Student: The starting design is a nanobody against a DUF211 domain-containing protein from Thermoprotei. How does it sit?

Nanobody: QWQLVESGGGLVQAGGSLRLSCTASGFIRKNYVMGWYRQTAGNEREWVAFILSSGIPGYADSVKGRFTISRDNAKNTVYLQMNSLKPEDTAVYYCAAGERANSLIVGSDETYWGQGTPVTVSS

Target: MKVAVVRVVFDVLKPRELDSTDLARSLCELNGVSLVNIVVREVDVRTETIRLIVEGADVDIDDVLDKLDEMGCAVRSIDSVTAKRQGEQQ

Predicted starting complex, target first:
Amino acid sequence: MKVAVVRVVFDVLKPRELDSTDLARSLCELNGVSLVNIVVREVDVRTETIRLIVEGADVDIDDVLDKLDEMGCAVRSIDSVTAKRQGEQQ
Amino acid sequence: QWQLVESGGGLVQAGGSLRLSCTASGFIRKNYVMGWYRQTAGNEREWVAFILSSGIPGYADSVKGRFTISRDNAKNTVYLQMNSLKPEDTAVYYCAAGERANSLIVGSDETYWGQGTPVTVSS
Repeated sequence: MKVAVVRVVFDVLKPRELDSTDLARSLCELNGVSLVNIVVREVDVRTETIRLIVEGADVDIDDVLDKLDEMGCAVRSIDSVTAKRQGEQQ
Repeated sequence: QWQLVESGGGLVQAGGSLRLSCTASGFIRKNYVMGWYRQTAGNEREWVAFILSSGIPGYADSVKGRFTISRDNAKNTVYLQMNSLKPEDTAVYYCAAGERANSLIVGSDETYWGQGTPVTVSS
């Protein structure tokens, strides 16, 4: 019986020049990620505040944080974490 | 080896607040995650919150908006401020530490545990 993280909600400060679609595609390349949703909350001269939702069968939070840092994003908080007990599938 | 010591548990009425603390000592790594679990009788431990060495917090859905985790890296101490307490929050609260956030959330052989501090929320 294994518990996995299946959904995480991040509060993220993103550079204005980084397209949300490029960010979403890059995050979907991570192992264990199958869905990324980005909602723009606030737009400033240099940055955007976004709500980032990452879902999948086994989301690795540290991998997401590393990718976000690599792309110039700053995480302000992790607002929600959902873990799910996986069945005994073969 | 890590040694984790919790304090701050006790009895409180519903709607009240408590502040838990956990101090880490022994072998301390530069980058580490600390957090809290809770356990009711007859059930598995439930992850509650974590905080990265950078100060980024994370919360389980069941406590979001009511609990706040913080850390003082100079003291290797983590605090859990529990507000708007409900009888359902009654549990033994365990401090935990590890190298990776997922390991803390799901538990692993690399997770270190405290002895637990009981919290009772009466109606």

Tutor: Every structure and outcome here is a computed prediction, not a measurement. Numbering runs sequentially along each chain. In CDR2, Phe50 and Ile56 cover a hydrophobic patch formed by target Ile61, Val75 and Ile78, while Pro57 hydrogen-bonds to that Ile78, backbone to backbone. In CDR3, Arg100 forms salt bridges with target Asp60 and Asp63, and Asn102 hydrogen-bonds to the target backbone at Val59 and Ile61. The nanobody's Trp47, Ile105 and Val106 rest on valines in the target's strands.

Student: Taking that nanobody as the parent sequence, what if we mutate phenylalanine 50 to tryptophan, glycine 58 to tyrosine and arginine 100 to asparagine?

Tutor: That is expected to hurt badly. No reliable pose emerges, so the new contacts are unknown. Larger rings may crowd target Ile78, and asparagine lacks the charge that paired with the target's aspartates.

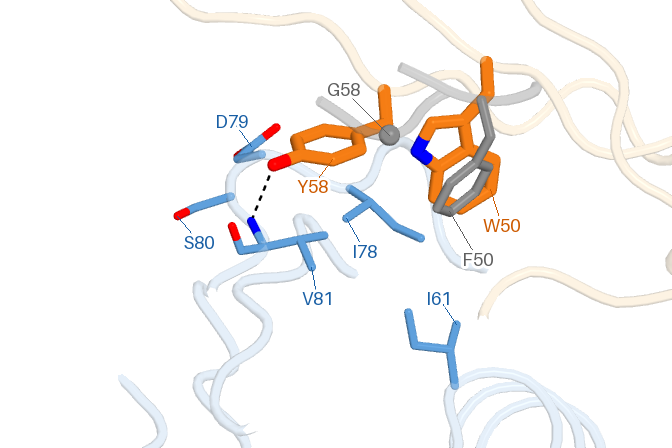
Glycine 58 to tyrosine and phenylalanine 50 to tryptophan near target Ile61 and Ile78, with old side chains gray, new ones orange and target residues blue. Dashes in these pictures mark polar contacts in a single prediction; the discussion ignores those that don't recur across predictions.

Student: And phenylalanine 50 to tyrosine with arginine 100 to serine?

Tutor: The predicted effect is negative, and the placement is uncertain. Serine cannot keep the salt bridges, and tyrosine may push a hydroxyl against the target isoleucines that Phe50 covered.

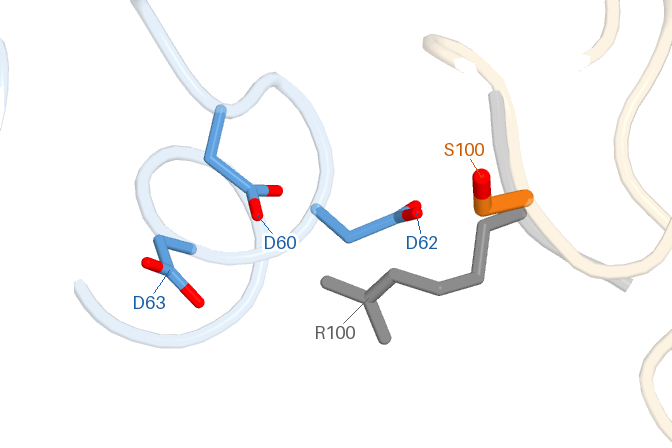
Arginine 100 to serine beside target Asp60, Asp62 and Asp63.

Student: What about glycine 58 to tyrosine and arginine 100 to tyrosine?

Tutor: They are predicted to destabilize the complex greatly, leaving no dependable pose. Gly58 only grazed target Ile78, perhaps with little room for a ring, and Tyr100 brings no positive charge.

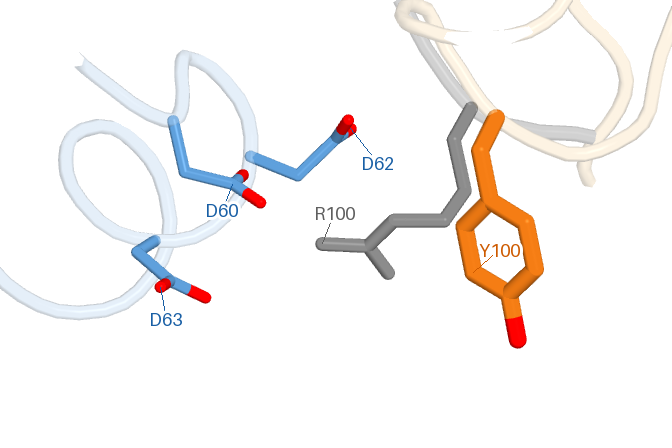
Arginine 100 to tyrosine, overlaid on the parent's pose, near target Asp60, Asp62 and Asp63.

Student: Suppose we change phenylalanine 50 to isoleucine, glycine 58 to glutamine and tyrosine 59 to phenylalanine.

Tutor: The predicted effect is strongly negative. The nanobody cannot be placed reliably even with Arg100 intact. All these positions bordered target Ile78, which suggests that shape matters there.

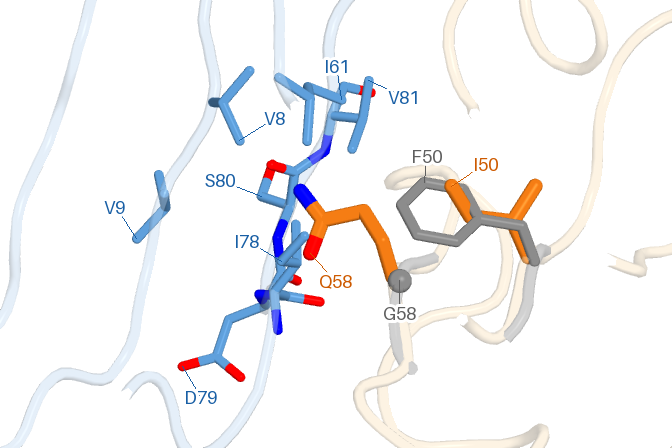
Glycine 58 to glutamine and phenylalanine 50 to isoleucine around target Ile61, Ile78 and Val81.

Student: How does serine 54 to arginine fare with arginine 100 to serine?

Tutor: It is expected to help, and this design becomes the parent sequence. Ser54 had no steady partner, whereas Arg54 forms a salt bridge with Asp66 on a target helix. That apparently outweighs losing Arg100's salt bridges, Ala101's hydrogen bond to target Asp62 and Ile105's contact with target Val5.

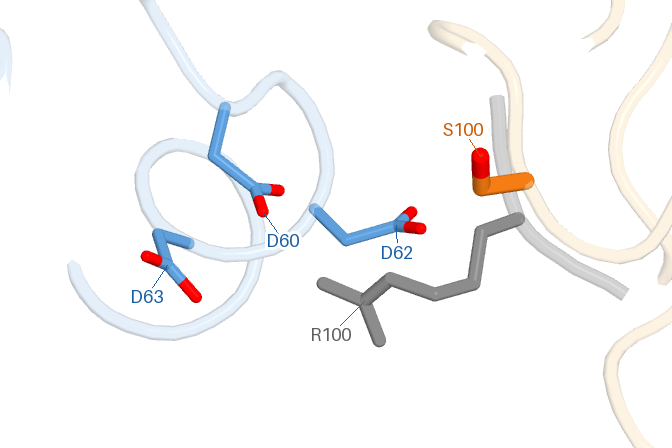
Arginine 100 to serine, with target Asp60, Asp62 and Asp63.

Student: From there, what of isoleucine 28 to threonine, glycine 98 to alanine and valine 106 to threonine?

Tutor: The predicted effect is positive, so all three are carried forward. Thr106 rests on target Val3 as the similarly shaped valine did, and positions 28 and 98 have no steady target partner. The contacts do not explain the gain.

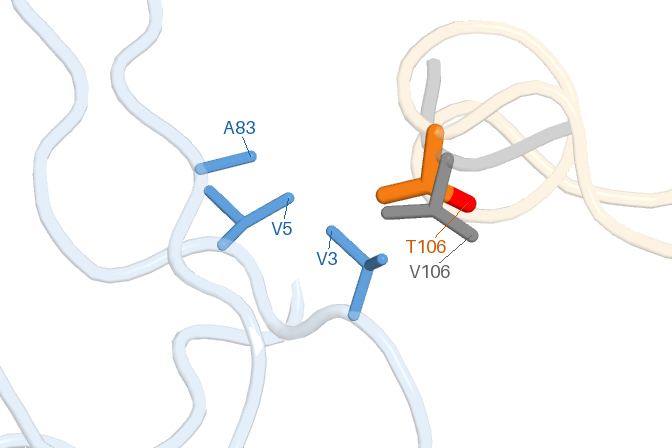
Valine 106 to threonine near target Val3, Val5 and Ala83.

Student: Next, phenylalanine 50 to methionine, isoleucine 56 to glutamate and proline 57 to glutamine?

Tutor: This design is expected to hurt binding severely. The backbone hydrogen bond to target Ile78 survives, but Met50 hardly reaches that residue, and positions 56 and 57 no longer lie against target Ser77. Glutamate is probably also a poor neighbour for the target's nonpolar Val75.

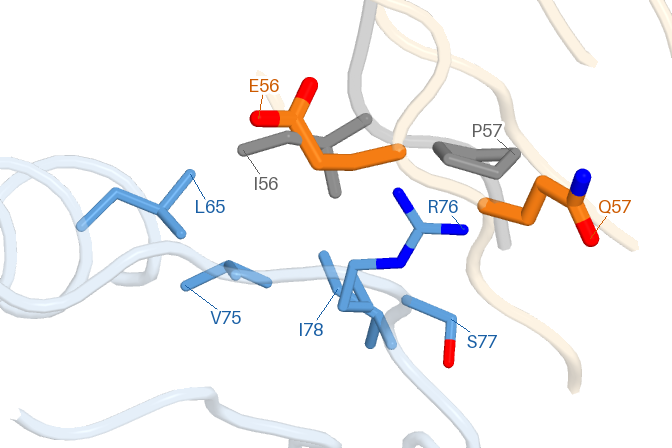
Isoleucine 56 to glutamate and proline 57 to glutamine along target Val75, Ser77 and Ile78.

Student: What happens with arginine 54 to aspartate, proline 57 to tryptophan and asparagine 102 to tyrosine?

Tutor: Strong destabilization is predicted, with no trustworthy pose. Asp54 could repel target Asp66, while bulky rings may disrupt the hydrogen bonds that Pro57 and Asn102 made to the target backbone.

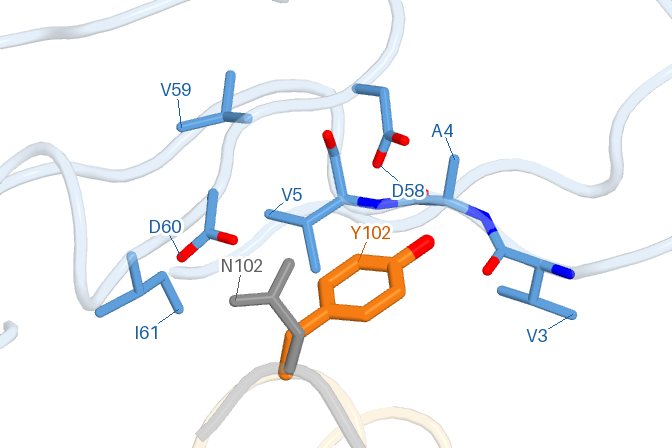
Asparagine 102 to tyrosine, overlaid on the parent's pose, near target Val59 and Ile61.

Student: And arginine 54 to lysine, glycine 58 to leucine and asparagine 102 to leucine?

Tutor: The predicted effect is very negative, and the arrangement is unresolved. Lysine keeps the charge, so suspicion falls on added bulk at 58 and the missing amide at 102.

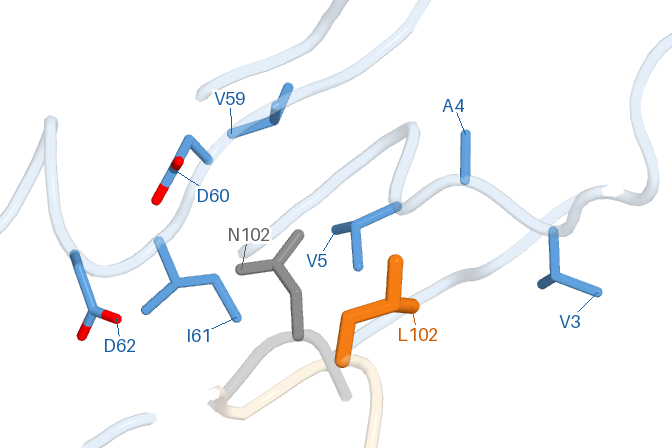
Asparagine 102 to leucine beside target Val59, Asp60 and Ile61.

Student: What about just arginine 54 to lysine and asparagine 102 to isoleucine?

Tutor: That too is expected to hurt greatly, again without a clear pose. Isoleucine's side chain cannot hydrogen-bond to the target backbone as asparagine's can, though lysine may share the blame.

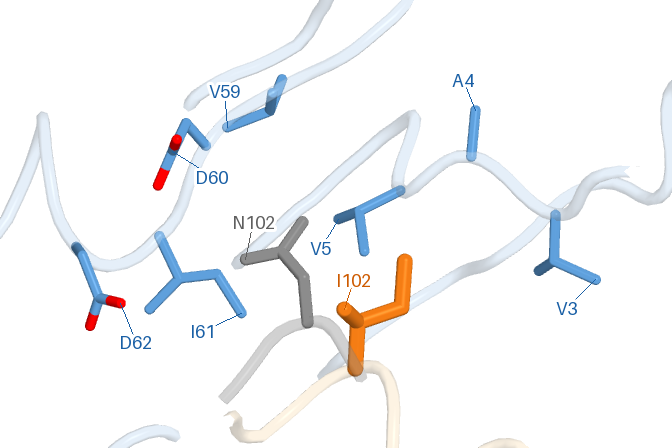
Asparagine 102 to isoleucine near target Val59, Asp60 and Ile61.

Student: How about arginine 54 to tyrosine with glycine 58 to serine?

Tutor: The pair is predicted to destabilize the complex. Ser58 gains a hydrogen bond to the backbone of target Ile78, but Tyr54 merely brushes target Asp66, and Pro57 comes off target Ser77. The new bond seems not to repay those losses.

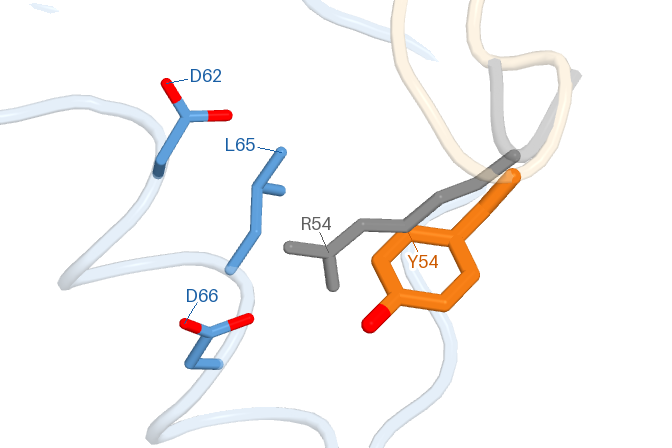
Arginine 54 to tyrosine beside target Asp62, Leu65 and Asp66.

Student: Glycine 58 to aspartate and threonine 106 to alanine?

Tutor: A large negative effect is predicted, and no pose is convincing. Aspartate may put an unpaired charge beside target Ile78, and alanine offers target Val3 less surface than threonine did.

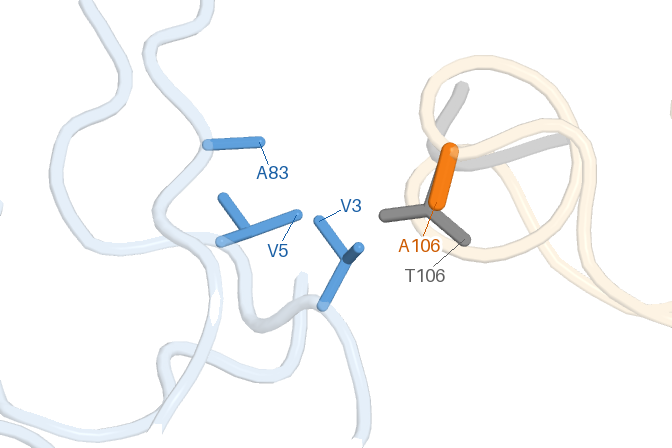
Threonine 106 to alanine, overlaid on the parent's pose, near target Val3 and Val5.

Student: What follows from arginine 54 to isoleucine and proline 57 to glutamate?

Tutor: They are expected to hurt a great deal. Ile54 loses the salt bridge, and Glu57 only skims target Ser77, without the backbone bond to target Ile78. Proline's rigid ring may help hold this stretch against the target strand.

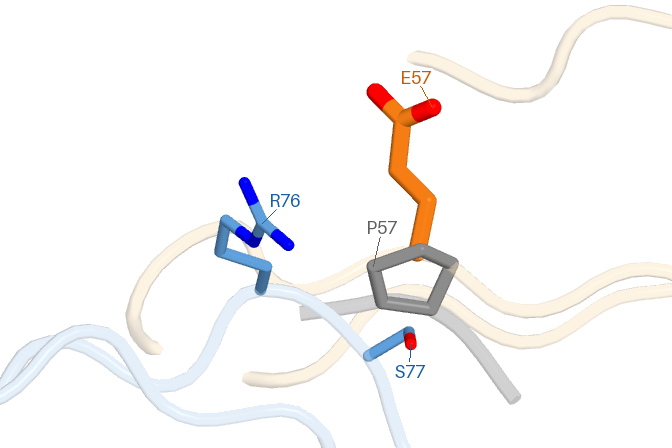
Proline 57 to glutamate next to target Arg76 and Ser77.

Student: And proline 57 to aspartate with alanine 101 to lysine?

Tutor: These are predicted to destabilize the complex sharply, leaving its geometry uncertain. Besides the loss of proline, lysine may be too long for the spot where Ala101 met target Ile61, despite the acidic residues nearby.

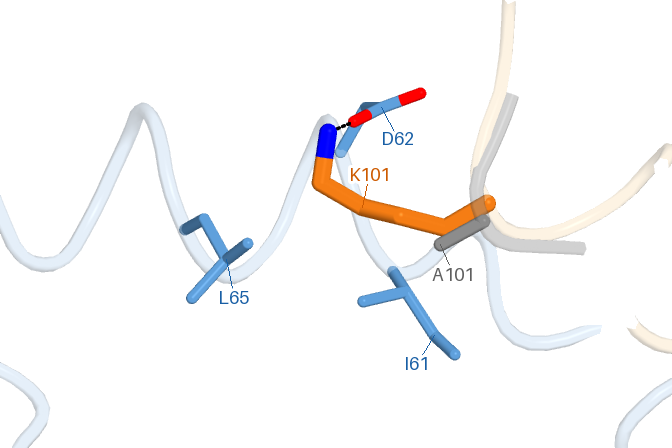
Alanine 101 to lysine near target Ile61, Asp62 and Leu65.

Student: Consider arginine 54 to glycine, glycine 58 to alanine and leucine 104 to isoleucine.

Tutor: The predicted effect is negative. Ala58 sits more fully against target Ile78, and position 104 stays without a partner, so the vanished salt bridge to target Asp66 is the likeliest cause.

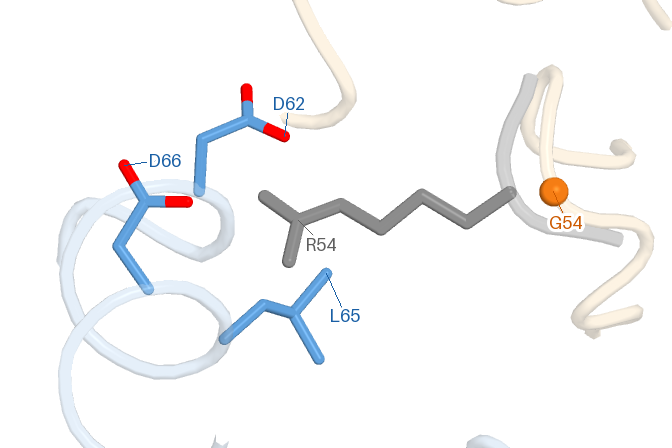
Arginine 54 to glycine, with target Asp62, Leu65 and Asp66.

Student: What about arginine 54 to tyrosine and tyrosine 59 to tryptophan?

Tutor: Together they are expected to hurt. Trp59 gains a backbone hydrogen bond with target Ile78, the nanobody's Asp61 bonds to target Ser80, and Ile105 regains target Val5. Yet Tyr54 loses target Asp66, which apparently matters more.

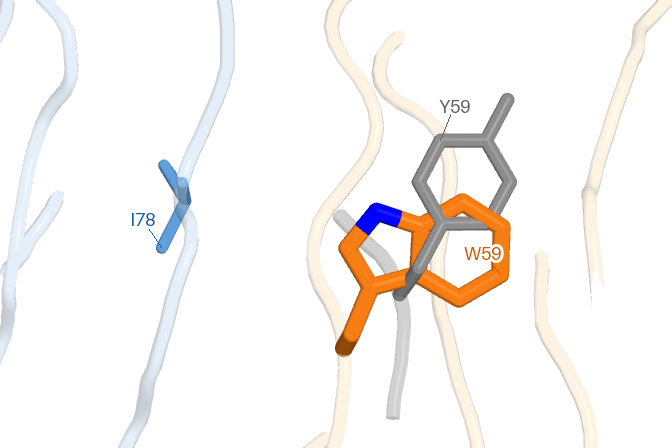
Tyrosine 59 to tryptophan beside target Ile78.

Student: And arginine 54 to glutamine, serine 100 to histidine and asparagine 102 to glutamine?

Tutor: Here the predicted effect is strongly negative. Gln102 keeps the hydrogen bonds to the target backbone, but neither Gln54 nor His100 holds an aspartate, and Ala101 leaves target Ile61. Lost charge and a shifted loop could both contribute.

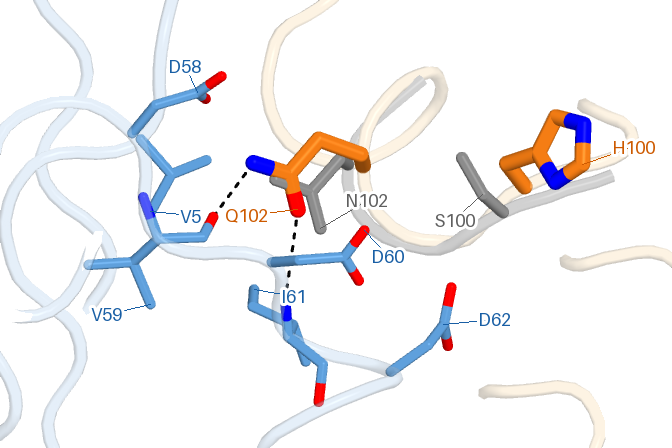
Asparagine 102 to glutamine and serine 100 to histidine near target Val59 through Asp63.

Student: What do arginine 29 to phenylalanine and serine 100 to arginine do?

Tutor: They are predicted to stabilize the complex greatly, giving a new parent sequence. Ser100 scarcely reached target Asp62, whereas the restored Arg100 forms salt bridges with target Asp60, Asp62 and Asp63. Phe50 also picks up target Val81. Position 29 has no steady target contact before or after, so arginine probably drives the gain, though its effect is not isolated.

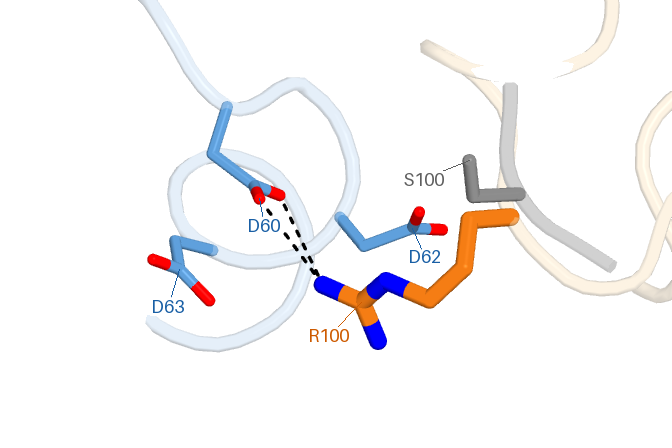
Serine 100 to arginine, with target Asp60, Asp62 and Asp63.

Student: How about arginine 100 to lysine and threonine 106 to phenylalanine?

Tutor: That is expected to hurt severely. Phe106 reaches target Val5 as well as Val3, but Lys100 only grazes target Asp60 and Asp62, and Pro57 slips off target Ser77. Charge alone may not suffice, since arginine's broad guanidinium group spans neighbouring carboxylates more readily than lysine's amine.

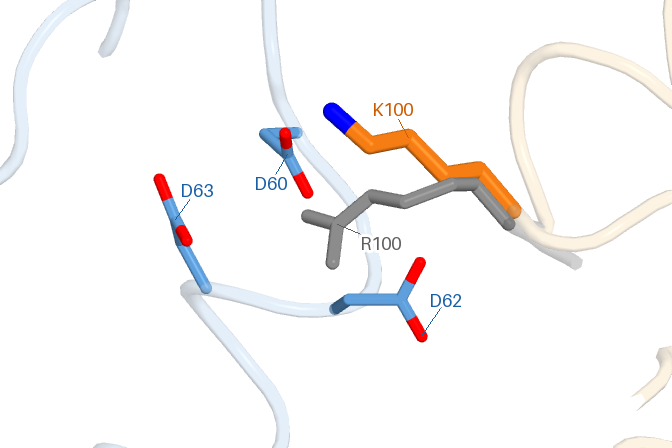
Arginine 100 to lysine beside target Asp60, Asp62 and Asp63.

Student: Which design is best overall?

Tutor: The one carrying Thr28, Phe29, Arg54, Ala98 and Thr106, with Arg100 as at the start. Its modelled interface is confident, and it is predicted to bind far better than the starting design.

Its sequence: QWQLVESGGGLVQAGGSLRLSCTASGFTFKNYVMGWYRQTAGNEREWVAFILSRGIPGYADSVKGRFTISRDNAKNTVYLQMNSLKPEDTAVYYCAAAERANSLITGSDETYWGQGTPVTVSS

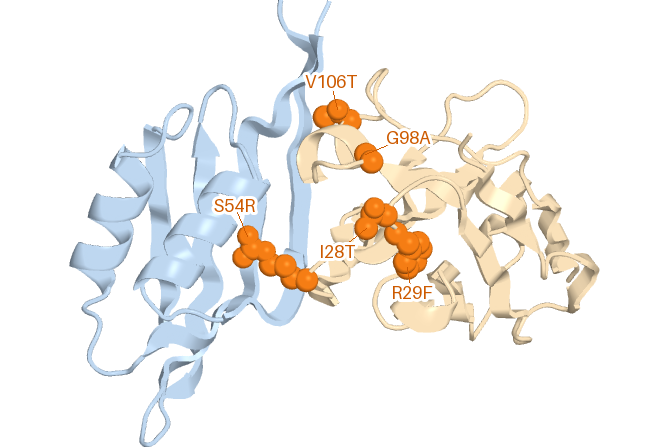
The whole final complex, with the target pale blue, the nanobody pale orange and side chains that differ from the start as orange spheres.

Student: So what does this target want from a binder?

Tutor: The predictions favor arginines at both 54 and 100, the first facing target Asp66 and the second target Asp60, Asp62 and Asp63. They favor nonpolar Trp47, Phe50, Ile56, Ala101 and Ile105 over the hydrophobic surface around target Ile61, Val75, Ile78 and Val81, with a modest side chain such as Thr106 on target Val3. Rigid Pro57 and the short amide of Asn102 suit the places where the target backbone offers hydrogen bonds.

They disfavor designs that give up Arg54, put lysine at 100, add bulk at Gly58, bring acidic residues into CDR2 or make position 102 hydrophobic. Because the mutations come in groups, each single-position preference remains an inference.